Scientist: The target is Peptidase M52 from Actinomycetes: MIVIGVGNELRRDDGAGPAVVEELRSRPLEGTTLAVSDGEPSRLLDLWAGADLAVVVDAVPSIGEPGRVRELGTVGDVASGTSSHALGLGVATRLGEALGRMPAALRIYLIEGADFGFGDGLSPRVVRAVTEVADRITALSREARC

The starting design is an 86-residue minibinder: HRSEESLETARRIVEIGERVLENPDDPGLTEEEIDFLRENFGIPYSEEDLTIYAREFYILHKYFGEDNEDLLEIIYDAFIEAVRSQ

Structure prediction before any mutation:
């Protein structure tokens, strides 16, 4: 399994994806590779091609409740684009499908953020969402065991 | 042929993206080049976003190999579909 935290740690809640990866580094996960990305399509393709499972964590502007965690159901939902990282992920999934460079399974978690301004630190509700997503990914790691 | 028109457009985006990557602080894009990117990527995008997208397109072109025109057309089609799907 590979986990890819997408975001920019210099943009407050846009650091939620990388923060999930940092939390997972402190956990005893077997068979799990951890990576961060700014959402650039060629790096995403390089990271996830040939993986049994790729889990992507990205942040999007909230439309209701900051800290809400959503899992995308389809690649088309990615292409709908709610942030600048959504374009890169949408391109990578389209190219991966067209060129046979997809993981065997792709799971995408979105964390709704409140503040994407320049600066360090996550909103309190996003901090809780980071732990929630890390817990879900930990559970996935245990289910993927042979 | 429609595929040849798409390739010419893609090659021009590659040339613009190369300059952006090589000169990130001042790529020297003309108003005509910005209008060209806007016509292809979409009207609602800022000049900054259009510049970023051209750079990302060039990086993809390099990743798949600069001389592979068949892949360039596939990359162009996927990229444009993603950008315009909003």
């Amino acid at each position: 399994m590979i986990v890819i935290g997408v975001g920019n740690e210099l943009r407050r809640d846009d650091g939620a994806g990388p923060a999930v990866v940092e939390e997972l580094r402190s956990r005893p996960l077997e068979g799990t590779t951890l990576a961060v990305s700014d959402g650039e399509p060629s790096r995403l393709l390089d990271l996830w091609a040939g993986a049994d499972l790729a889990v992507v964590v990205d942040a999007v502007p909230s439309i209701g409740e900051p800290g809400r965690v959503r899992e995308l159901g389809t690649v088309g939902d990615v292409a709908s684009g709610t942030s600048s990282h959504a374009l890169g992920l949408g391109v990578a999934t389209r190219l991966g499908e067209a060129l046979g460079r997809m993981p065997a399974a792709l799971r995408i978690y979105l964390i709704e953020g409140a503040d994407f301004g320049f600066g360090d630190g996550l909103s309190p509700r996003v901090v809780r969402a980071v732990t929630e997503v890390a817990d879900r990914i930990t559970a996935l790691s245990r289910e993927a065991r042979c | 042929h429609r595929s040849e028109e798409s390739l010419e457009t893609a090659r021009r985006i590659v040339e613009i993206g190369e300059r952006v990557l090589e000169n990130p602080d001042d790529p020297g894009l003309t108003e005509e080049e910005i209008d060209f990117l806007r016509e292809n990527f979409g009207i609602p995008y800022s000049e900054e976003d259009l510049t970023i997208y051209a750079r990302e397109f060039y990086i993809l072109h390099k990743y798949f190999g600069e001389d592979n025109e068949d892949l360039l057309e596939i990359i162009y089609d996927a990229f444009i579909e993603a950008v315009r799907s909003q």

Colleague: Every structure and every change in binding described here is computed, not measured.

Scientist: In the opening round, how does Glu56Lys+Ala82Arg alter the way the binder recognises the target?

Colleague: Predicted recognition worsens sharply, so the starting design stays. Binder Glu56, in helix 3, grazed target Glu40 and Pro41, while Ala82, in helix 4, sat against target Val91 and Arg94. The variant has no reliable placement. A long cation beside Arg94 could crowd and repel it, but neither mutation is tested alone.

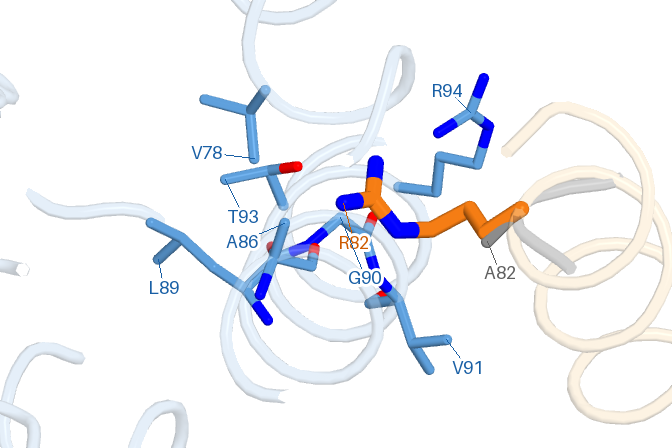
Ala82Arg, with the variant laid onto the earlier design's pose near target Val91 and Arg94; the old side chain is gray, the new one orange and target residues blue. Each close-up shows one of several predicted models, with close polar atoms joined by dashes; some don't hold up in repeat predictions, and the text doesn't count them.

Scientist: Judge the Gly28Thr+His61Tyr variant: does binding drop?

Colleague: No, predicted binding holds about steady, and neither mutation is kept. Binder positions 28, in a loop, and 61, in helix 3, make no lasting target contact before or after. Binder Glu56 settles closer to target Glu40 and Pro41, without evident benefit.

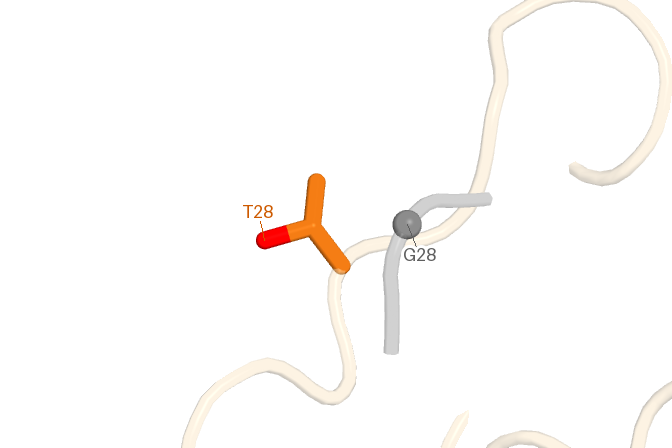
Gly28Thr, with the old binder laid onto the new pose and no target residue close enough to draw.

Scientist: I'm tempted to drop Ile74Lys+Ala78Val from the panel. Would that mean missing a better binder?

Colleague: Yes, it is predicted to bind better and becomes the best design so far. In helix 4, Lys74 keeps isoleucine's contact with target Leu99, and adds packing and a backbone hydrogen bond at target Ala98. Val78 touches target Arg94 as well as the Leu95 that alanine reached, and binder Leu71 now meets Leu99. Fuller coverage of this largely nonpolar target helix may explain the gain.

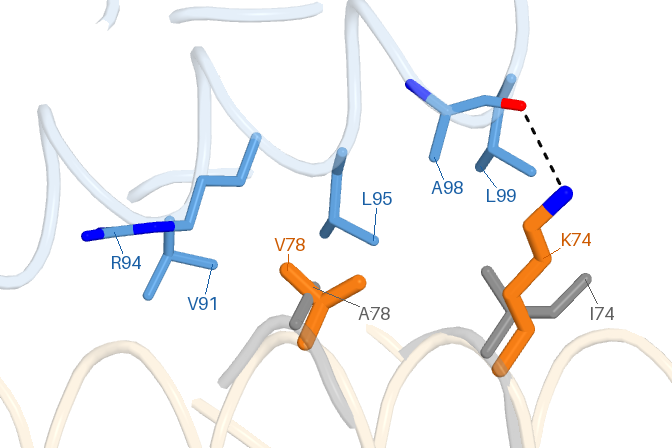
Ile74Lys+Ala78Val beside target Arg94, Leu95, Ala98 and Leu99.

Scientist: So if I introduce Leu60Asn+Gln86Asn, does binding go down?

Colleague: Yes, it falls steeply in the prediction, and the pair is discarded. Leu60, in helix 3, nestled against target Pro41, Ser42 and Leu95, while the binder's terminal Gln86 touched target Leu87. Now no convincing complex emerges. I suspect position 60, where a polar amide would replace a leucine that shields a greasy surface.

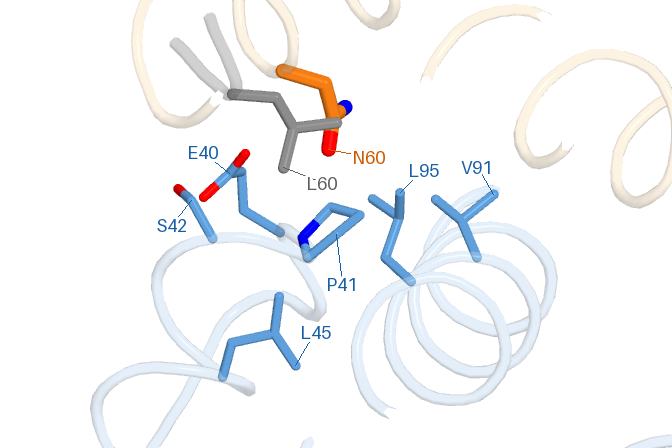
Leu60Asn beside target Pro41, Ser42 and Leu95.

Scientist: What does Glu56Arg+Ile59Leu do to recognition?

Colleague: Recognition improves in the model, making this the best design so far. Where glutamate only brushed the target, Arg56 forms a salt bridge with target Asp38 and lies along Glu40 and Pro41. Binder Leu59 rests on Glu40 as isoleucine did. Replacing a negative charge beside this acidic loop is the likely benefit, though the mutations come together.

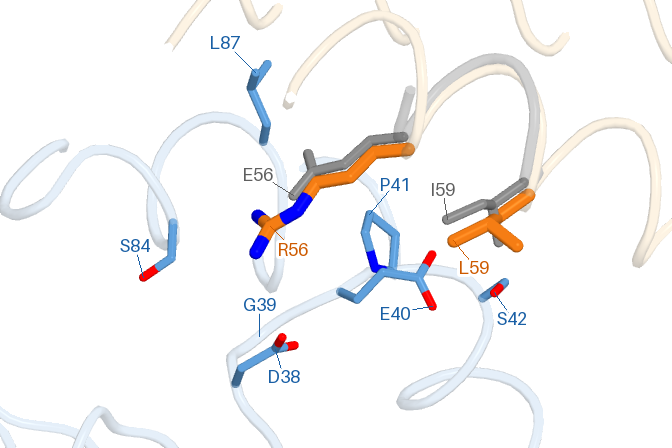
Edits Glu56Arg+Ile59Leu beside target Asp38, Glu40 and Pro41.

Scientist: Take Phe64Met+Lys74Ile: does binding drop?

Colleague: Yes, the computed drop is large, so neither stays. Phe64, in helix 3, spanned target Leu45, Leu99 and Arg101, but methionine reaches only Leu99. Binder Arg56 also loses target Pro41, while position 74 touches Leu99 with either side chain. A flexible methionine probably cannot fill the space as the broad ring does.

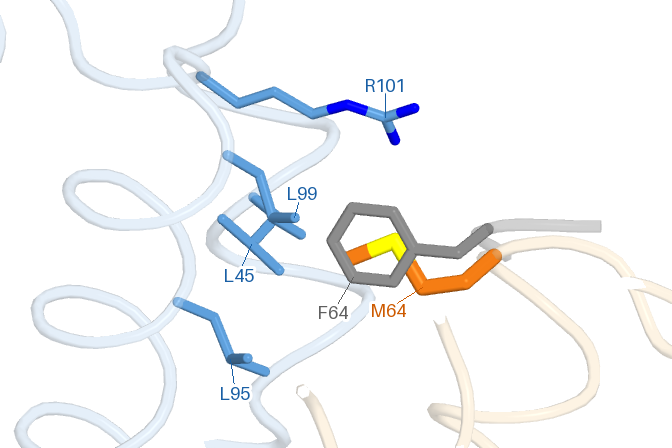
Phe64Met among target Leu45, Leu99 and Arg101.

Scientist: Would leaving out Lys74Ile+Gln86Val mean missing a better binder?

Colleague: No, it is expected to bind about the same, and is not carried forward. Ile74 retains target Leu99. Val86 skims target Gly81, Thr82 and Leu87, where glutamine had no lasting contact, and binder Arg56 gains a hydrogen bond to the target's Ser84 backbone. Since Lys74Ile is tolerated here, Phe64Met looks responsible for the previous loss.

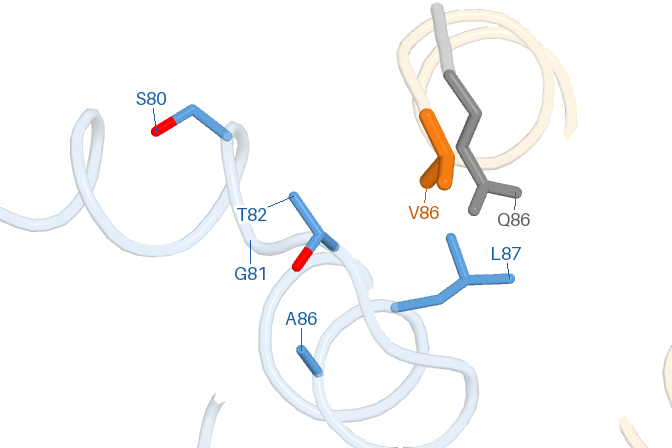
Gln86Val near target Gly81, Thr82 and Leu87.

Scientist: If I introduce Arg56Glu+Glu81Arg, does binding go down?

Colleague: Yes, predicted binding goes down a long way, and both are rejected. Binder position 56 keeps target Pro41 but loses the Asp38 salt bridge and puts a negative charge near Glu40. Position 81, in helix 4, only grazes target Arg94 in either form. The acidic loop seems to disfavor glutamate, though Arg81 may contribute to the loss.

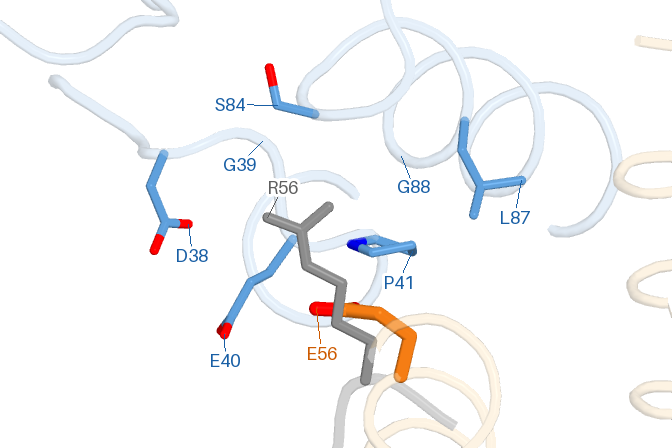
Arg56Glu beside target Asp38, Glu40 and Pro41.

Scientist: How does Tyr63Arg+Leu71Ala+Ala82Val alter recognition?

Colleague: It is predicted to improve, giving a new best design so far. In helix 3, Tyr63 lay on target Ser42, Leu45 and Asp46; arginine forms a salt bridge with Asp46, despite sitting near the target's positive Arg101. Val82 fits against target Leu87, Gly90 and Val91, where alanine made only glancing contact. Ala71 largely lets go of target Leu99, while binder Phe64 gains Ser42 and Val78 gains Val91. Both charge pairing and tighter packing could be helping.

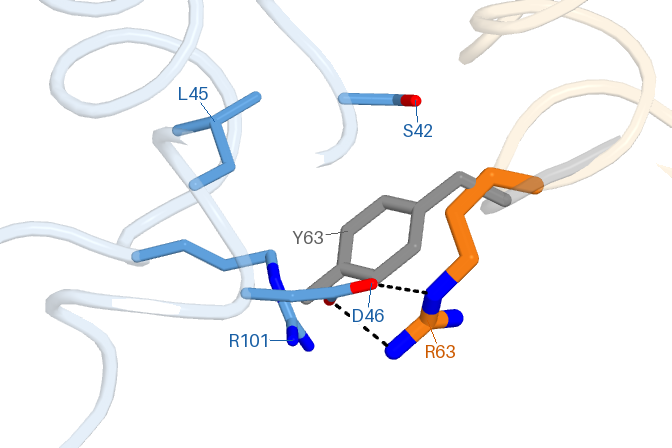
Tyr63Arg beside target Ser42, Leu45, Asp46 and Arg101.

Scientist: Judge Pro44Gly+Val83Ala: does binding drop?

Colleague: No, it climbs in the prediction, and this becomes the best design so far. Binder loop position 44 stays clear of the target, and position 83, in helix 4, touches target Leu87 as either valine or alanine. The contacts do not explain the gain.

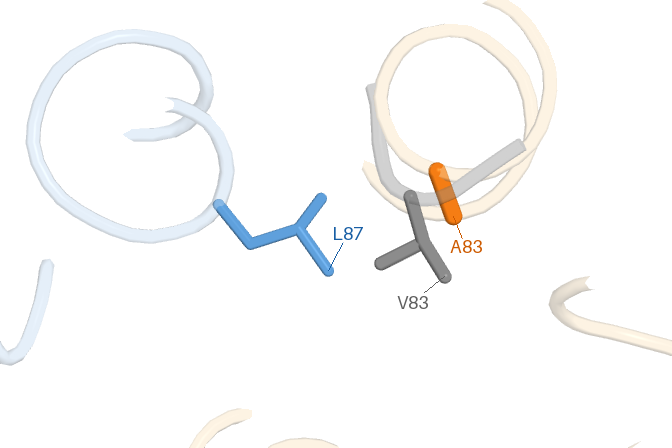
Val83Ala beside target Leu87.

Scientist: I'm inclined to skip Phe64Met+Ala83Ser. Would I miss a better binder?

Colleague: No, skip it; modelled binding declines sharply. Met64 keeps target Leu99 and Arg101 but loses Ser42 and Leu45, while Ser83 still touches target Leu87. Methionine at 64 has now accompanied a large loss with different partners, strengthening the case for the ring.

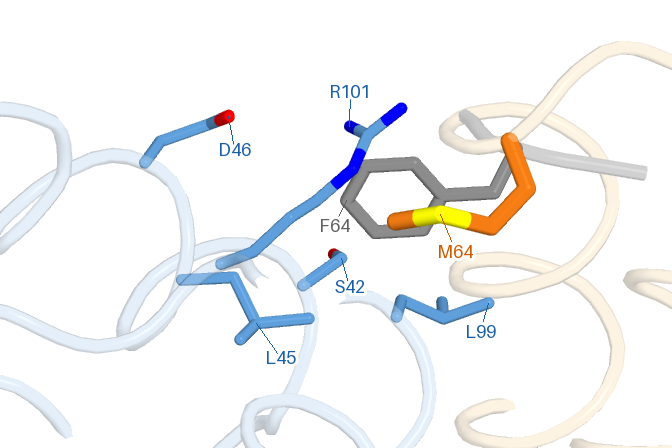
Phe64Met among target Ser42, Leu45, Leu99 and Arg101.

Scientist: And with Tyr53His+Phe64Ala+Val78Glu, does binding go down?

Colleague: Yes, far down by the prediction, so none is kept. His53, in helix 3, meets target Leu87 as tyrosine did, but Ala64 loses all the ring's contacts. Glu78 gives up target Val91, keeps Leu95 and forms a salt bridge with Arg94, which binder Val82 now touches too. The new ion pair apparently cannot make up for the lost nonpolar packing.

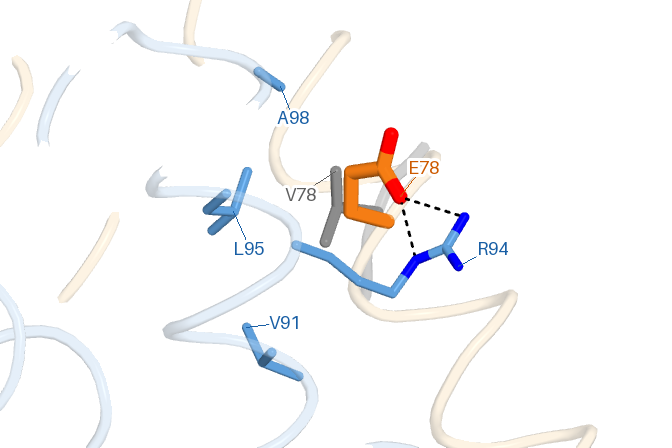
Val78Glu beside target Val91, Arg94 and Leu95.

Scientist: How does recognition respond to Leu59Arg+Glu81Trp?

Colleague: Predicted recognition is essentially unchanged, and the best design so far stands. Arg59 adds a salt bridge to the existing packing on target Glu40. Trp81 gives up glutamate's salt bridge with target Arg94 and leans on it instead. The effects may cancel, or both positions may simply be tolerant.

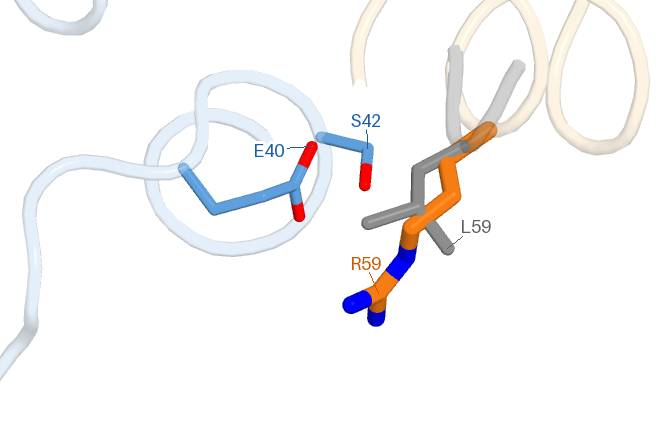
Leu59Arg near target Glu40 and Ser42.

Scientist: Consider Arg56Asp+Leu60Lys: does binding drop?

Colleague: Yes, heavily in the model, which finds no dependable pose, so the pair is set aside. Arg56 had packed on target Glu40 and Pro41 and, in this design, hydrogen-bonded to the Asp38 backbone. Leu60 had covered target Pro41, Ser42 and Leu95. Aspartate would face an acidic loop and lysine would bring charge into a nonpolar patch; either could be damaging.

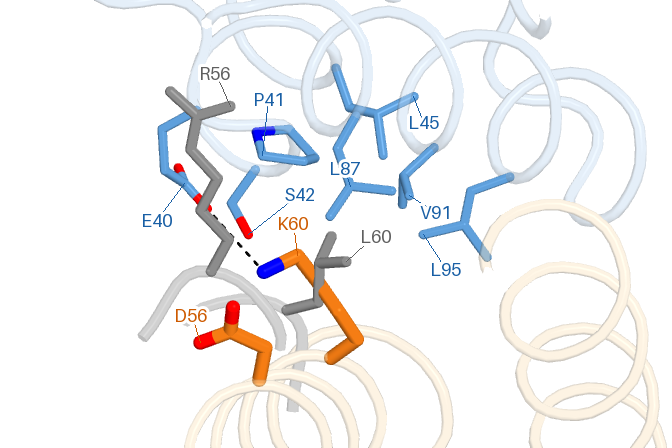
Arg56Asp+Leu60Lys near target Glu40, Pro41, Ser42 and Leu95.

Scientist: Would dropping Arg56Gln+Leu59Met cost me a better binder?

Colleague: No, computed binding is about the same, so nothing changes. Gln56 loses the hydrogen bond to the target's Asp38 backbone but still lies on Glu40 and Pro41, and Met59 keeps Glu40. Avoiding an acid at binder position 56 may therefore matter more than supplying a positive charge.

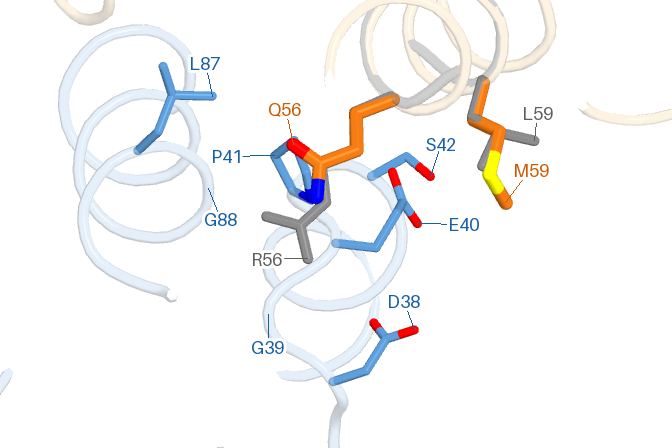
Arg56Gln+Leu59Met beside target Asp38, Glu40 and Pro41.

Scientist: If I put in Arg63Glu+Glu81Leu, does binding go down?

Colleague: Yes, it is predicted to drop, and neither is adopted. Glu63 loses target Ser42 and turns the salt bridge with Asp46 into a meeting of like charges. Leu81 replaces the salt bridge to target Arg94 with packing. Repulsion at binder position 63 seems the likelier cause, since an earlier variant coped without Glu81.

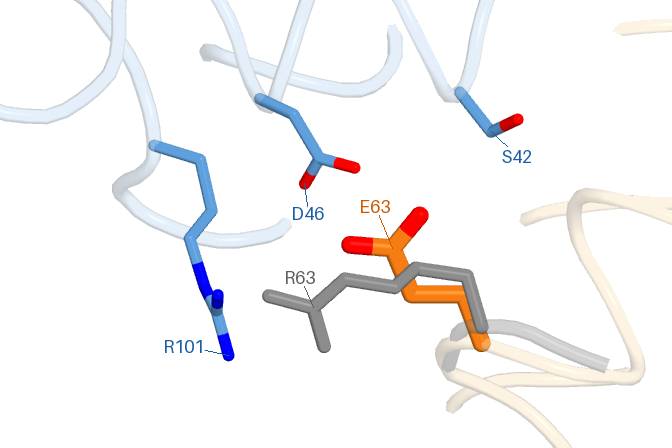
Arg63Glu near target Ser42, Asp46 and Arg101.

Scientist: How does Tyr45Leu+Arg63Ser alter recognition?

Colleague: It worsens greatly in the prediction, so both are left behind. The binder's loop residue Tyr45 grazed target Leu87, and leucine loses that touch. Ser63 hydrogen-bonds to target Arg101 but gives up Ser42 and Asp46, while binder Lys74 regains target Leu99. Serine may be too short to cover what tyrosine and arginine did, though the loop mutation could also matter.

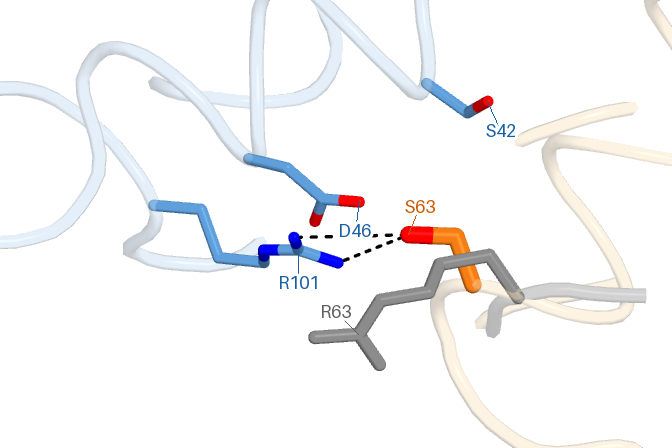
Arg63Ser near target Ser42, Asp46 and Arg101.

Scientist: Judge Leu59Thr+Val82Tyr+Gln86Ser: does binding drop?

Colleague: Yes, the expected drop is large, and none is retained. Thr59 still touches target Glu40, and binder position 86 merely shifts a faint contact from target Ser80 to Ala86. Tyr82 keeps target Gly90 and Val91 but loses Leu87, reaching Ala79 and Arg94 instead. Its ring may be too bulky for a spot that accommodates alanine and valine, although the other mutations may share the blame.

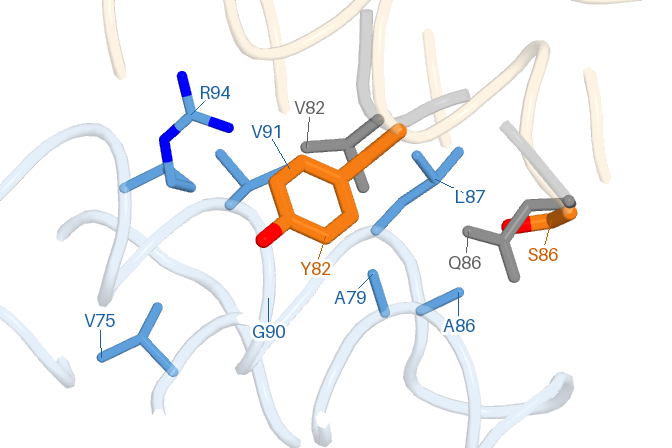
Val82Tyr+Gln86Ser near target Ala79, Ala86, Leu87, Gly90, Val91 and Arg94.

Scientist: Which design comes out best overall?

Colleague: The one carrying Pro44Gly+Glu56Arg+Ile59Leu+Tyr63Arg+Leu71Ala+Ile74Lys+Ala78Val+Ala82Val+Val83Ala. It is predicted to bind far better than the start, with a confidently modelled interface.

Its sequence is: HRSEESLETARRIVEIGERVLENPDDPGLTEEEIDFLRENFGIGYSEEDLTIYARRFYLLHKRFGEDNEDALEKIYDVFIEVARSQ

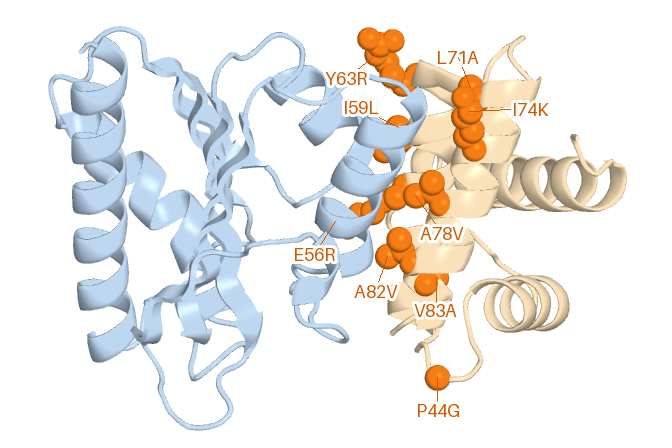
The whole final complex, with the target pale blue, the binder pale orange and side chains that differ from the start as orange spheres.

Scientist: So what does this target want from a binder?

Colleague: The predictions favor a nonpolar core presented by helices 3 and 4. Binder Leu60 covers target Pro41, Ser42 and Leu95, and the ring of Phe64 spans Ser42, Leu45, Leu99 and Arg101. Compact valines at binder positions 78 and 82, alongside Ile75 and Phe79, cover the target helix around Val91 and Leu95, while binder Tyr53 and Ala83 meet target Leu87.

At the edge, they favor arginine at binder position 63, facing target Asp46, and arginine or glutamine at 56, beside the target's acidic loop. Binder positions 59, 74 and 81 appear more forgiving. Bearing in mind that every mutation came with others, the things to avoid are acids at 56 and 63, serine at 63, polar or charged residues at 60, loss of the ring at 64, and bulky side chains at 82.